# Minibinder variants against a DUF2795 domain-containing protein

The target is a DUF2795 domain-containing protein from Intrasporangiaceae.

Target sequence: MTAPTTSPAHHDGQSPPAWADDLATYLGPTAFPAAHDHLAATLIQRHAPSHLLWLLATAPRHREFQSLDELVAQIGRSTTVPPGALEPS

Starting binder: SREETEREIRRILSGYSKKSLRRLKRVVEAKLEEARRTGGRTASPEDIEYLKIILKVIEELLNQ

All structures and outcomes here are model-based predictions, untested by experiment.

## Round 1: Arg23→Lys, Val27→Phe, Lys31→Glu

The Arg23→Lys, Val27→Phe, Lys31→Glu variant is predicted to bind worse than its parent, the starting binder. On the parent's second helix, Arg23 forms a salt bridge with target Asp37, Val27 rests against target Ala41 and Gln45, and Lys31 hydrogen-bonds to that glutamine's backbone. The variant cannot be placed reliably, and no single mutation can be blamed.

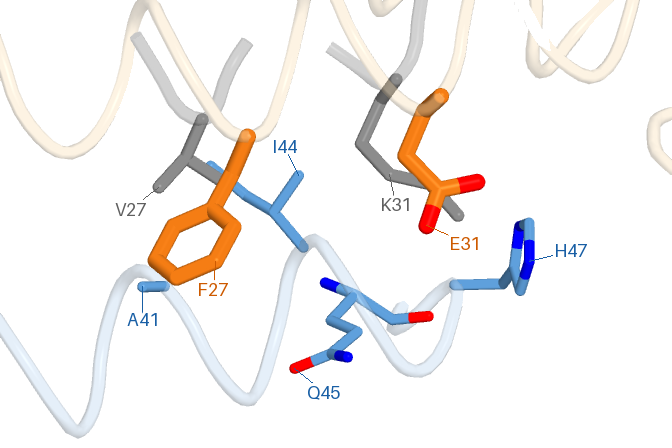
Lys31→Glu and Val27→Phe, with old side chains in gray, new ones in orange, and target Ala41, Ile44, Gln45 and His47 in blue. Throughout, dashed lines are the polar contacts of just the one model drawn; some don't hold up in repeat predictions, and the text doesn't count them.

## Round 2: Tyr16→Arg

The Tyr16→Arg form is expected to grip the target less tightly than the parent. Tyr16, in a binder loop, lies against target His36 and hydrogen-bonds to it. The variant's placement is uncertain, but a flexible, charged arginine is plausibly a poor substitute for a ring that provides both packing and a hydroxyl.

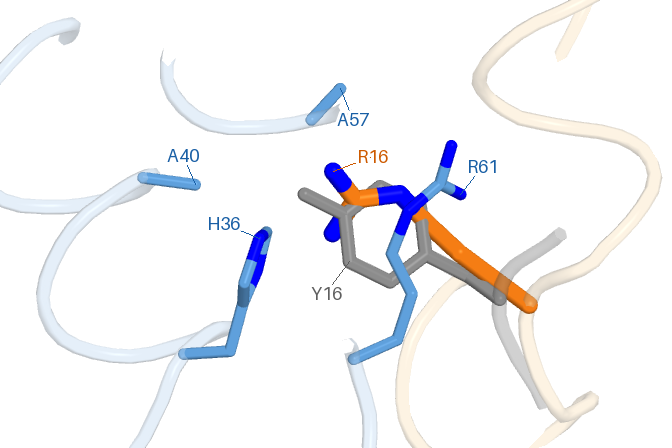
Tyr16→Arg laid onto the parent's pose, with target His36, Ala40, Ala57 and Arg61.

## Round 3: Glu8→Phe, Leu24→Ile

Modelled in complex with the target, the Glu8→Phe, Leu24→Ile variant is a far stronger binder and becomes the parent. Position 8, on the binder's first helix, only grazes target Trp54 before and after. On the second helix, Leu24's packing against target Ala40 and Ala41 gives way to lighter Ile24 contacts that extend to Asp37 and Ile44. Phenylalanine may suit the tryptophan's surroundings better than glutamate does, but the contacts do not explain so large a gain.

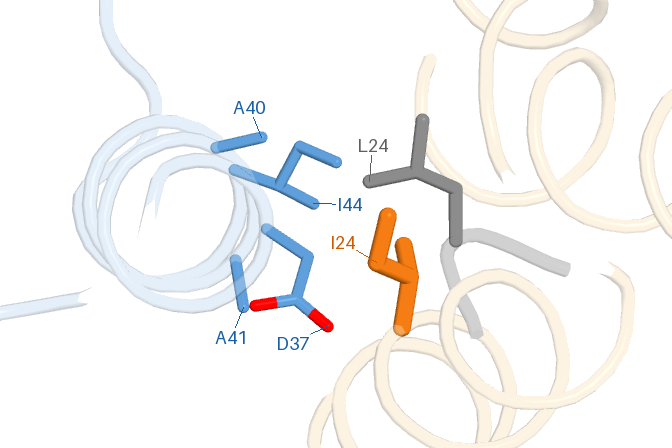
Leu24→Ile beside target Asp37, Ala40, Ala41 and Ile44.

## Round 4: Leu51→Ile

Leu51→Ile renders the binder less potent in predicted binding. On the third helix, Leu51 brushes target Ile44 and His47, whereas isoleucine reaches only the histidine. Branching nearer the backbone may fit less well here, though the contact lost is faint.

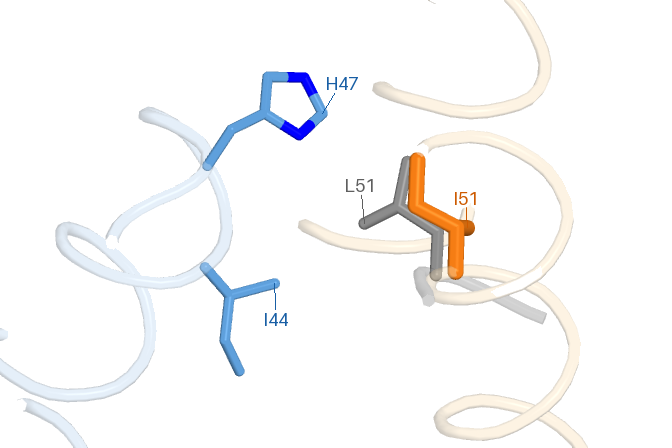
Leu51→Ile with target Ile44 and His47.

## Round 5: Ile24→Gln, Lys31→Gln

With Ile24→Gln and Lys31→Gln in place, predicted engagement of the target is far worse than the parent's. No dependable complex emerges. The first mutation puts a polar amide where isoleucine bordered target Ala40, Ala41 and Ile44, and the second removes a positive charge beside target Gln45 and His47. Either could be costly.

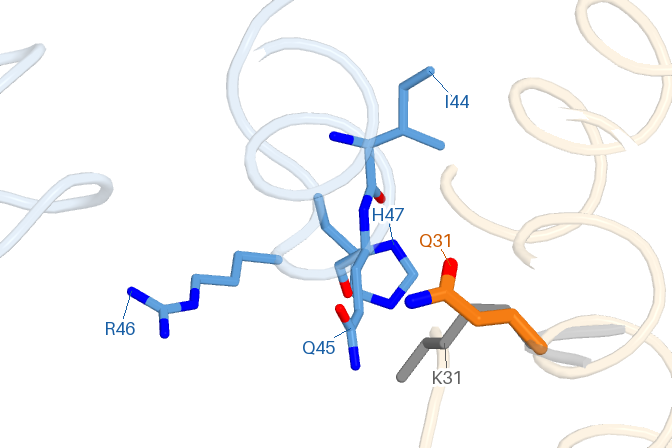
Lys31→Gln laid onto the parent's pose, with target Ile44, Gln45, Arg46 and His47.

## Round 6: Asp47→Tyr

The Asp47→Tyr variant is predicted to bind better and is carried forward. Both side chains reach from the binder's third helix to target His47, but tyrosine also hydrogen-bonds to the target backbone at Ile44 and Gln45. Its longer reach probably accounts for the gain.

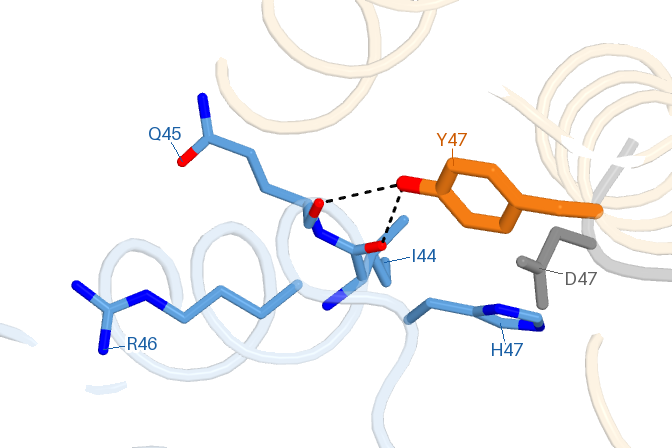
Asp47→Tyr with target Ile44, Gln45, Arg46 and His47.

## Round 7: Lys31→Arg

The Lys31→Arg form is expected to grip the target more tightly and becomes the parent. The contacts offer no clear reason: arginine only skims target Gln45, where lysine sat more closely, and binder Arg23 loses its hydrogen bond and packing with target His38. Chemically, arginine keeps the positive charge and offers more hydrogen-bond donors.

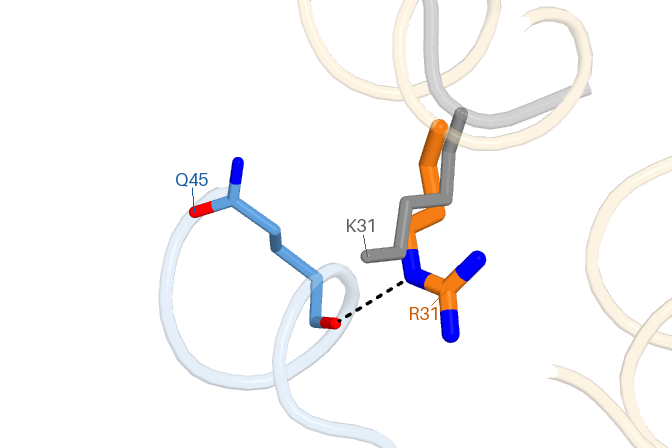
Lys31→Arg beside target Gln45.

## Round 8: Ile9→Leu, Tyr47→Asp, Ile54→Ala

In the modelled complex, the Ile9→Leu, Tyr47→Asp, Ile54→Ala variant appears a stronger binder, and all three mutations are kept. Binder position 9, on the first helix, stays in marginal contact with target Leu53. The restored Asp47 trades tyrosine's backbone hydrogen bonds for one to target His47, while Ala54, on the third helix, largely withdraws from target Ile44.

Elsewhere, binder Phe8, Tyr16 and Ile24 gain packing against target Leu53, Ala40 and Ala41, respectively. The combination may let the helices settle more snugly, but it does not show that aspartate alone beats tyrosine.

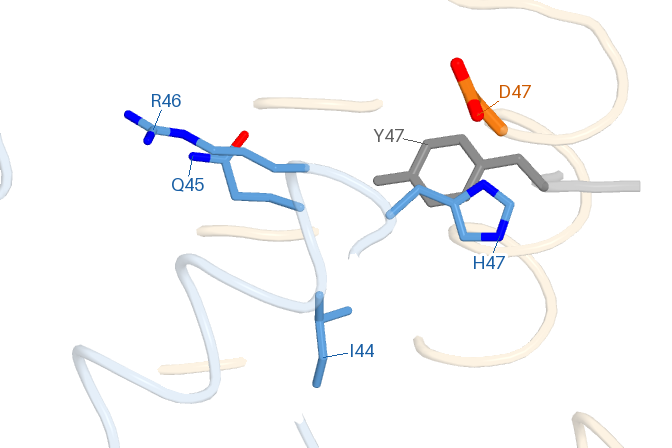
Tyr47→Asp with target Ile44, Gln45, Arg46 and His47.

## Round 9: Glu46→His

Glu46→His leaves predicted binding about the same, so the parent stays. Either side chain makes only glancing contact with target His47, suggesting that this third-helix position contributes little to the interface.

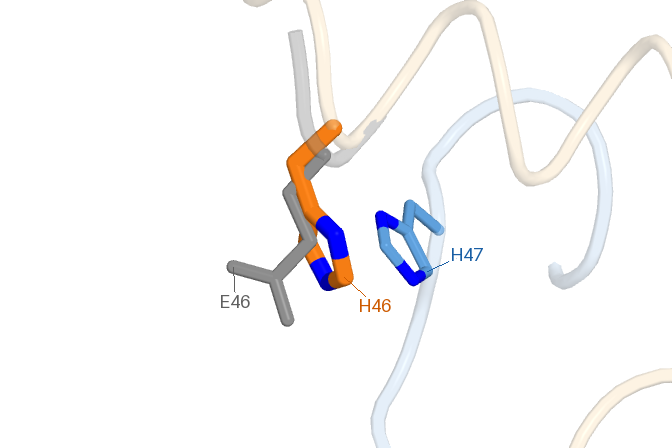
Glu46→His beside target His47.

## Round 10: Ser20→Asn, Arg23→Lys, Tyr50→His

With Ser20→Asn, Arg23→Lys and Tyr50→His in place, computed engagement is far worse than the parent's. Target Asp37 loses both its hydrogen bond from binder Ser20 and its salt bridge with Arg23; Lys23 merely rests against it, and Asn20 meets target Arg61 instead. On the third helix, His50 bonds to the backbone of target Gln45 but lacks tyrosine's contact with Ile44. The binder shifts, and its Ile12 loses a backbone hydrogen bond to target Arg61. Disrupted pairing around target Asp37 is one likely contributor.

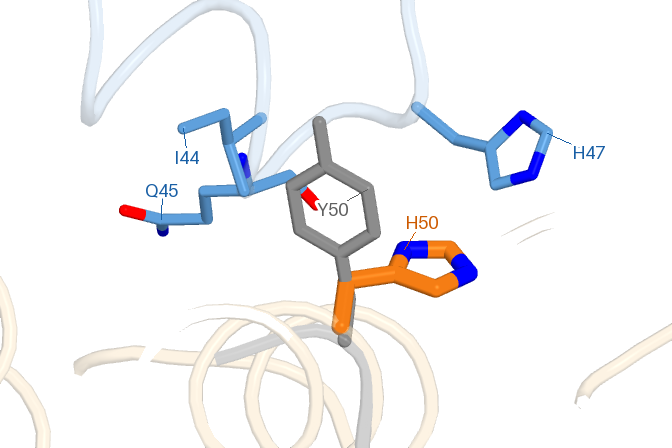
Tyr50→His with target Ile44, Gln45 and His47, the parent laid onto the new pose.

## Round 11: Phe8→Ile, Asp47→Glu

The Phe8→Ile, Asp47→Glu variant is predicted to bind worse. Binder Ile8 retains phenylalanine's contacts with target Ser50 and Trp54 but misses Leu53, and the longer Glu47 touches target His47 without hydrogen-bonding to it. Either loss could outweigh the new packing of binder Leu9 against target Ile44.

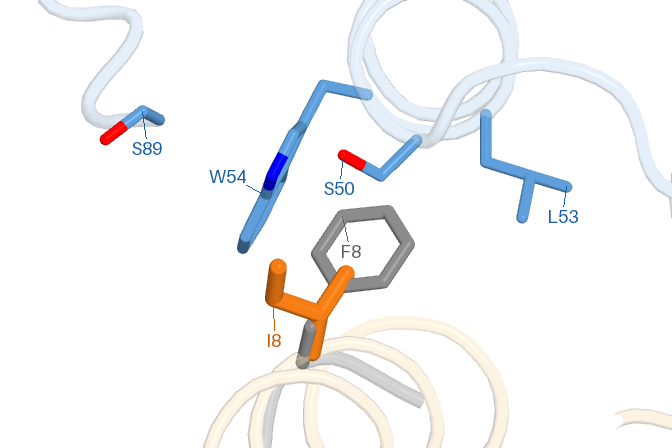
Phe8→Ile with target Ser50, Leu53, Trp54 and Ser89.

## Round 12: Leu9→Ile, Gly15→Tyr, Ser20→His

The Leu9→Ile, Gly15→Tyr, Ser20→His form is expected to grip the target far less tightly. On the first helix, Ile9 remains peripheral, while Tyr15 covers target Trp54, Ala57 and Arg61, where glycine made almost no contact. Binder His20 abandons serine's hydrogen bond to target Asp37 and also lies against Arg61. The pose changes, separating binder Phe8 from target Trp54 and breaking the backbone bond between binder Ile12 and target Arg61. The added bulk may push the binder out of register.

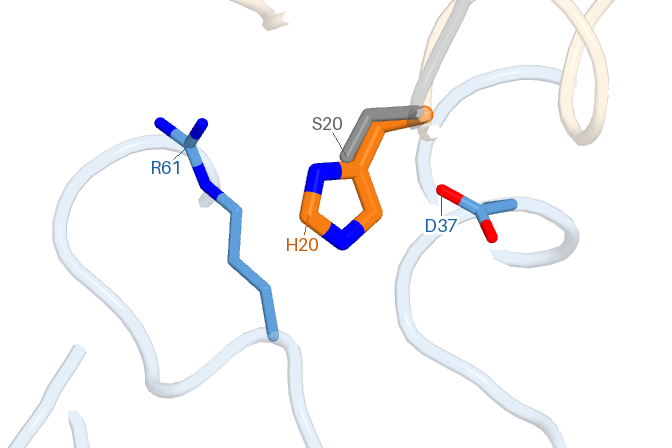
Ser20→His with target Asp37 and Arg61, the parent laid onto the new pose.

## Round 13: Arg11→Lys, Ser20→Pro, Arg31→Glu

Modelled with the target, the Arg11→Lys, Ser20→Pro, Arg31→Glu variant is a far weaker binder. Lys11 preserves the first helix's contact with target Trp54, but Pro20 cannot donate a hydrogen bond to target Asp37. In the current parent, Arg31 bonds to the backbone of target Gln45; Glu31 still bonds to that residue, though no longer to its backbone. Binder Asp47 also loses its hydrogen bond to target His47, and binder Tyr50 and Leu51 lose packing, so the damage may have several sources.

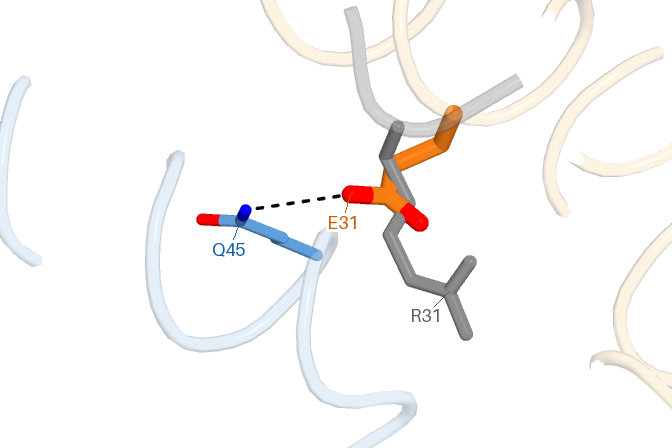
Arg31→Glu beside target Gln45.

## Round 14: Arg31→Gln

Arg31→Gln renders the binder far less potent in predicted binding. Glutamine still lies against target Gln45, but the backbone hydrogen bond disappears, as does binder Leu51's packing against the same residue. This single mutation suggests that arginine's reach and charged donor group help secure this end of the interface.

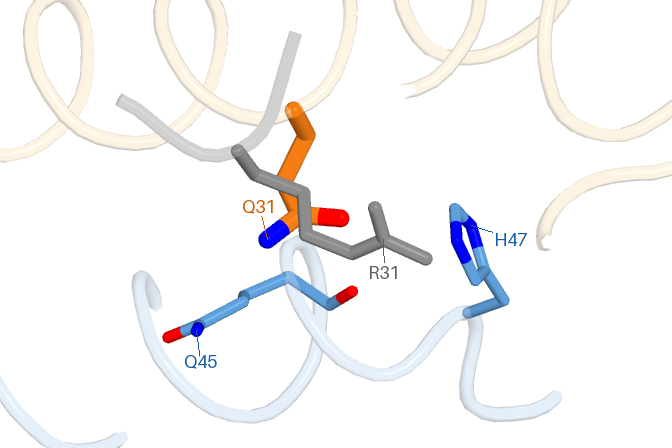
Arg31→Gln with target Gln45 and His47.

## Round 15: Leu51→Val

With Leu51→Val in place, the target is predicted to be engaged about as well as by the parent, which is retained. Valine replaces close packing against target Gln45 with light contacts to Ile44 and Gln45. It branches near the backbone as isoleucine does, so branching alone cannot explain round 4; size or the different parent may matter.

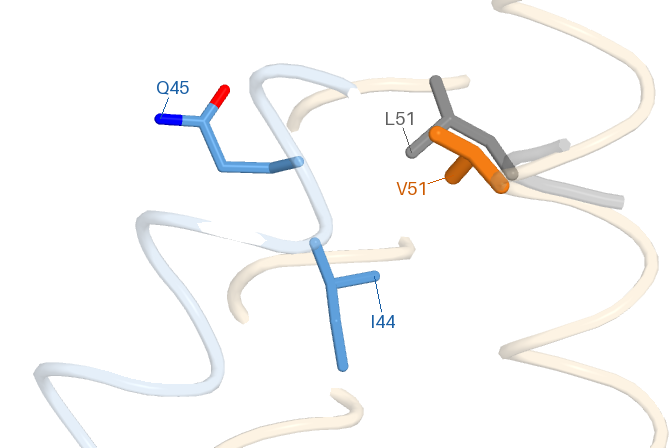
Leu51→Val with target Ile44 and Gln45.

## Round 16: Arg31→Tyr

The Arg31→Tyr variant is predicted to bind worse. Like glutamine, tyrosine keeps contact with target Gln45 without bonding to its backbone. Packing alone seems unable to replace arginine's hydrogen bond and charge.

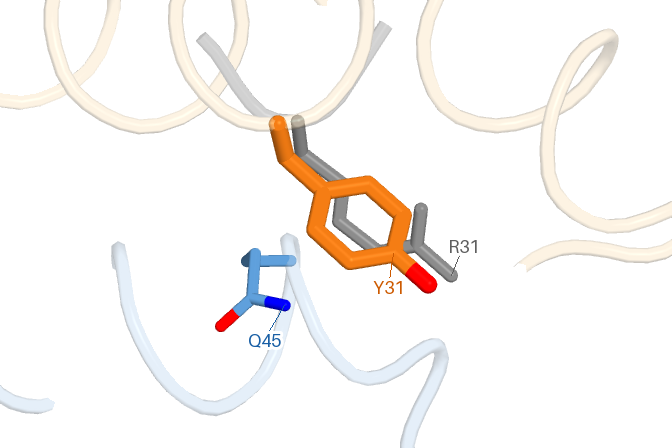
Arg31→Tyr beside target Gln45.

## Round 17: Ile12→Leu, Ile24→Leu, Glu46→Tyr

The Ile12→Leu, Ile24→Leu, Glu46→Tyr form is expected to hold the target far less tightly. Binder position 12 moves from target Leu53 and Trp54 to Ala57 and Arg61, losing its backbone hydrogen bond. Leu24 keeps target Ala41 but loses Asp37, and Tyr46 only brushes target Ser50. The whole binder shifts, hinting that isoleucine's shape matters at one or both sites, although the three effects cannot be separated.

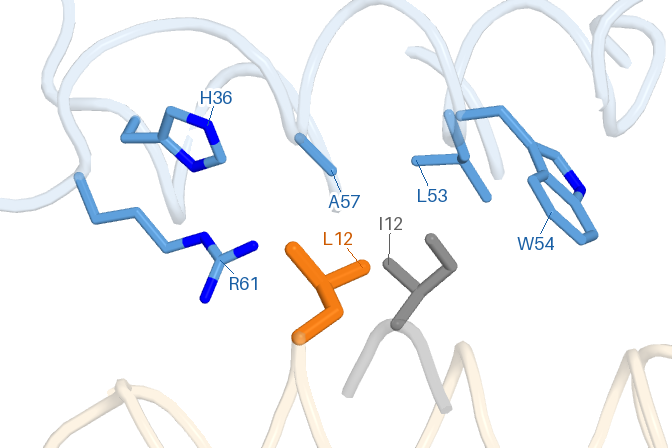
Ile12→Leu with target His36, Leu53, Trp54, Ala57 and Arg61.

## Round 18: Tyr50→Gln

As modelled, the Tyr50→Gln variant is a far weaker binder. The parent's Tyr50 spans target Ile44 and His47, while the variant has no well-defined bound position. A flexible amide probably cannot supply the broad packing surface of the ring.

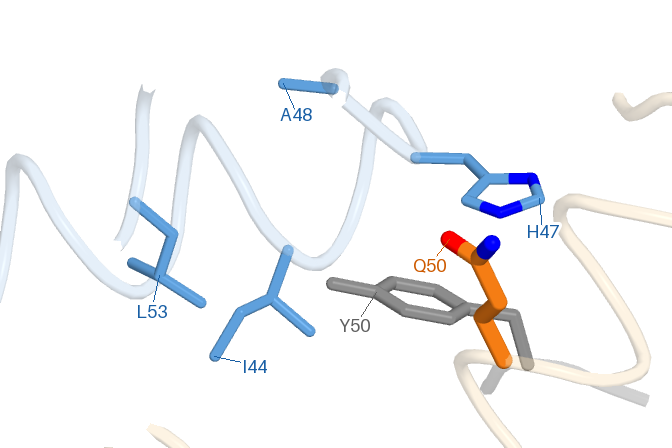
Tyr50→Gln laid onto the parent's pose, with target Ile44, His47, Ala48 and Leu53.

## Round 19: Leu13→Ile, Ile24→Val, Leu51→His

Together, Leu13→Ile, Ile24→Val and Leu51→His make predicted binding far weaker. Position 13, on the binder's first helix, remains peripheral, and the smaller Val24 keeps target Ala41 but loses Asp37. Binder His51 bonds to the target backbone at Ile44 and Gln45, while binder Arg31 loses its hold on Gln45. Histidine may be displacing arginine, a loss that renewed contact between binder Arg23 and target His38 apparently does not offset.

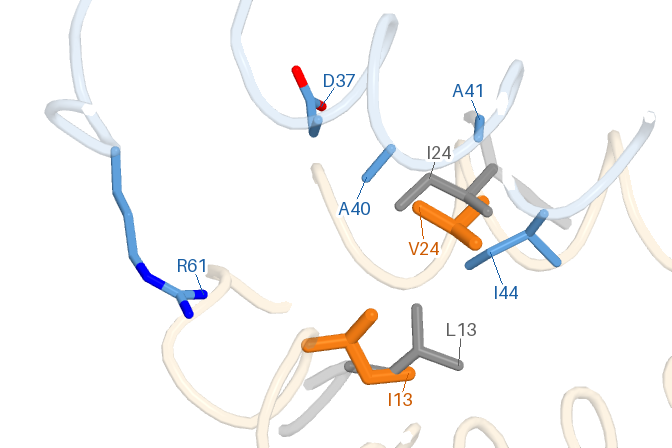
Ile24→Val and Leu13→Ile with target Asp37, Ala40, Ala41, Ile44 and Arg61.

## The final design

The best design overall is the round 8 variant, predicted to bind far better than the start and with a confidently modelled interface. It carries Glu8→Phe, Ile9→Leu, Leu24→Ile, Lys31→Arg and Ile54→Ala.

Final binder: SREETERFLRRILSGYSKKSLRRIKRVVEARLEEARRTGGRTASPEDIEYLKIALKVIEELLNQ

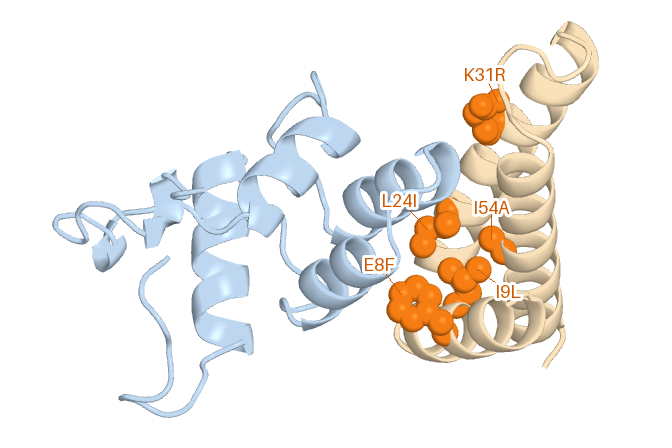
The final complex, with the target in pale blue, the binder in pale orange and side chains that differ from the start as orange spheres.

## What this target wants from a binder

The predictions favor arginine at binder position 31, reaching the backbone of target Gln45, and tyrosines at binder positions 16 and 50, the former against target His36 and the latter across target Ile44 and His47. Single mutations support each choice.

Combined mutations suggest further preferences. The binder's Phe8 and Ile12 give hydrophobic cover to target Leu53 and Trp54, its Ile24 and Val27 sit against target Ala41, and its small Ser20 and positive Arg23 pair with target Asp37. At binder position 47, tyrosine and aspartate can each supply hydrogen bonding, depending on the surrounding sequence. Histidine at binder position 46 and valine at 51 are tolerated.

The predictions disfavor neutral or acidic replacements for binder Arg31 and flexible polar replacements for Tyr16 or Tyr50. Less certainly, they disfavor extra bulk at binder positions 15 and 20, and even close substitutes for Ile12 and Ile24. They favor preserving the established contacts over adding new ones that shift the binder or displace Arg31.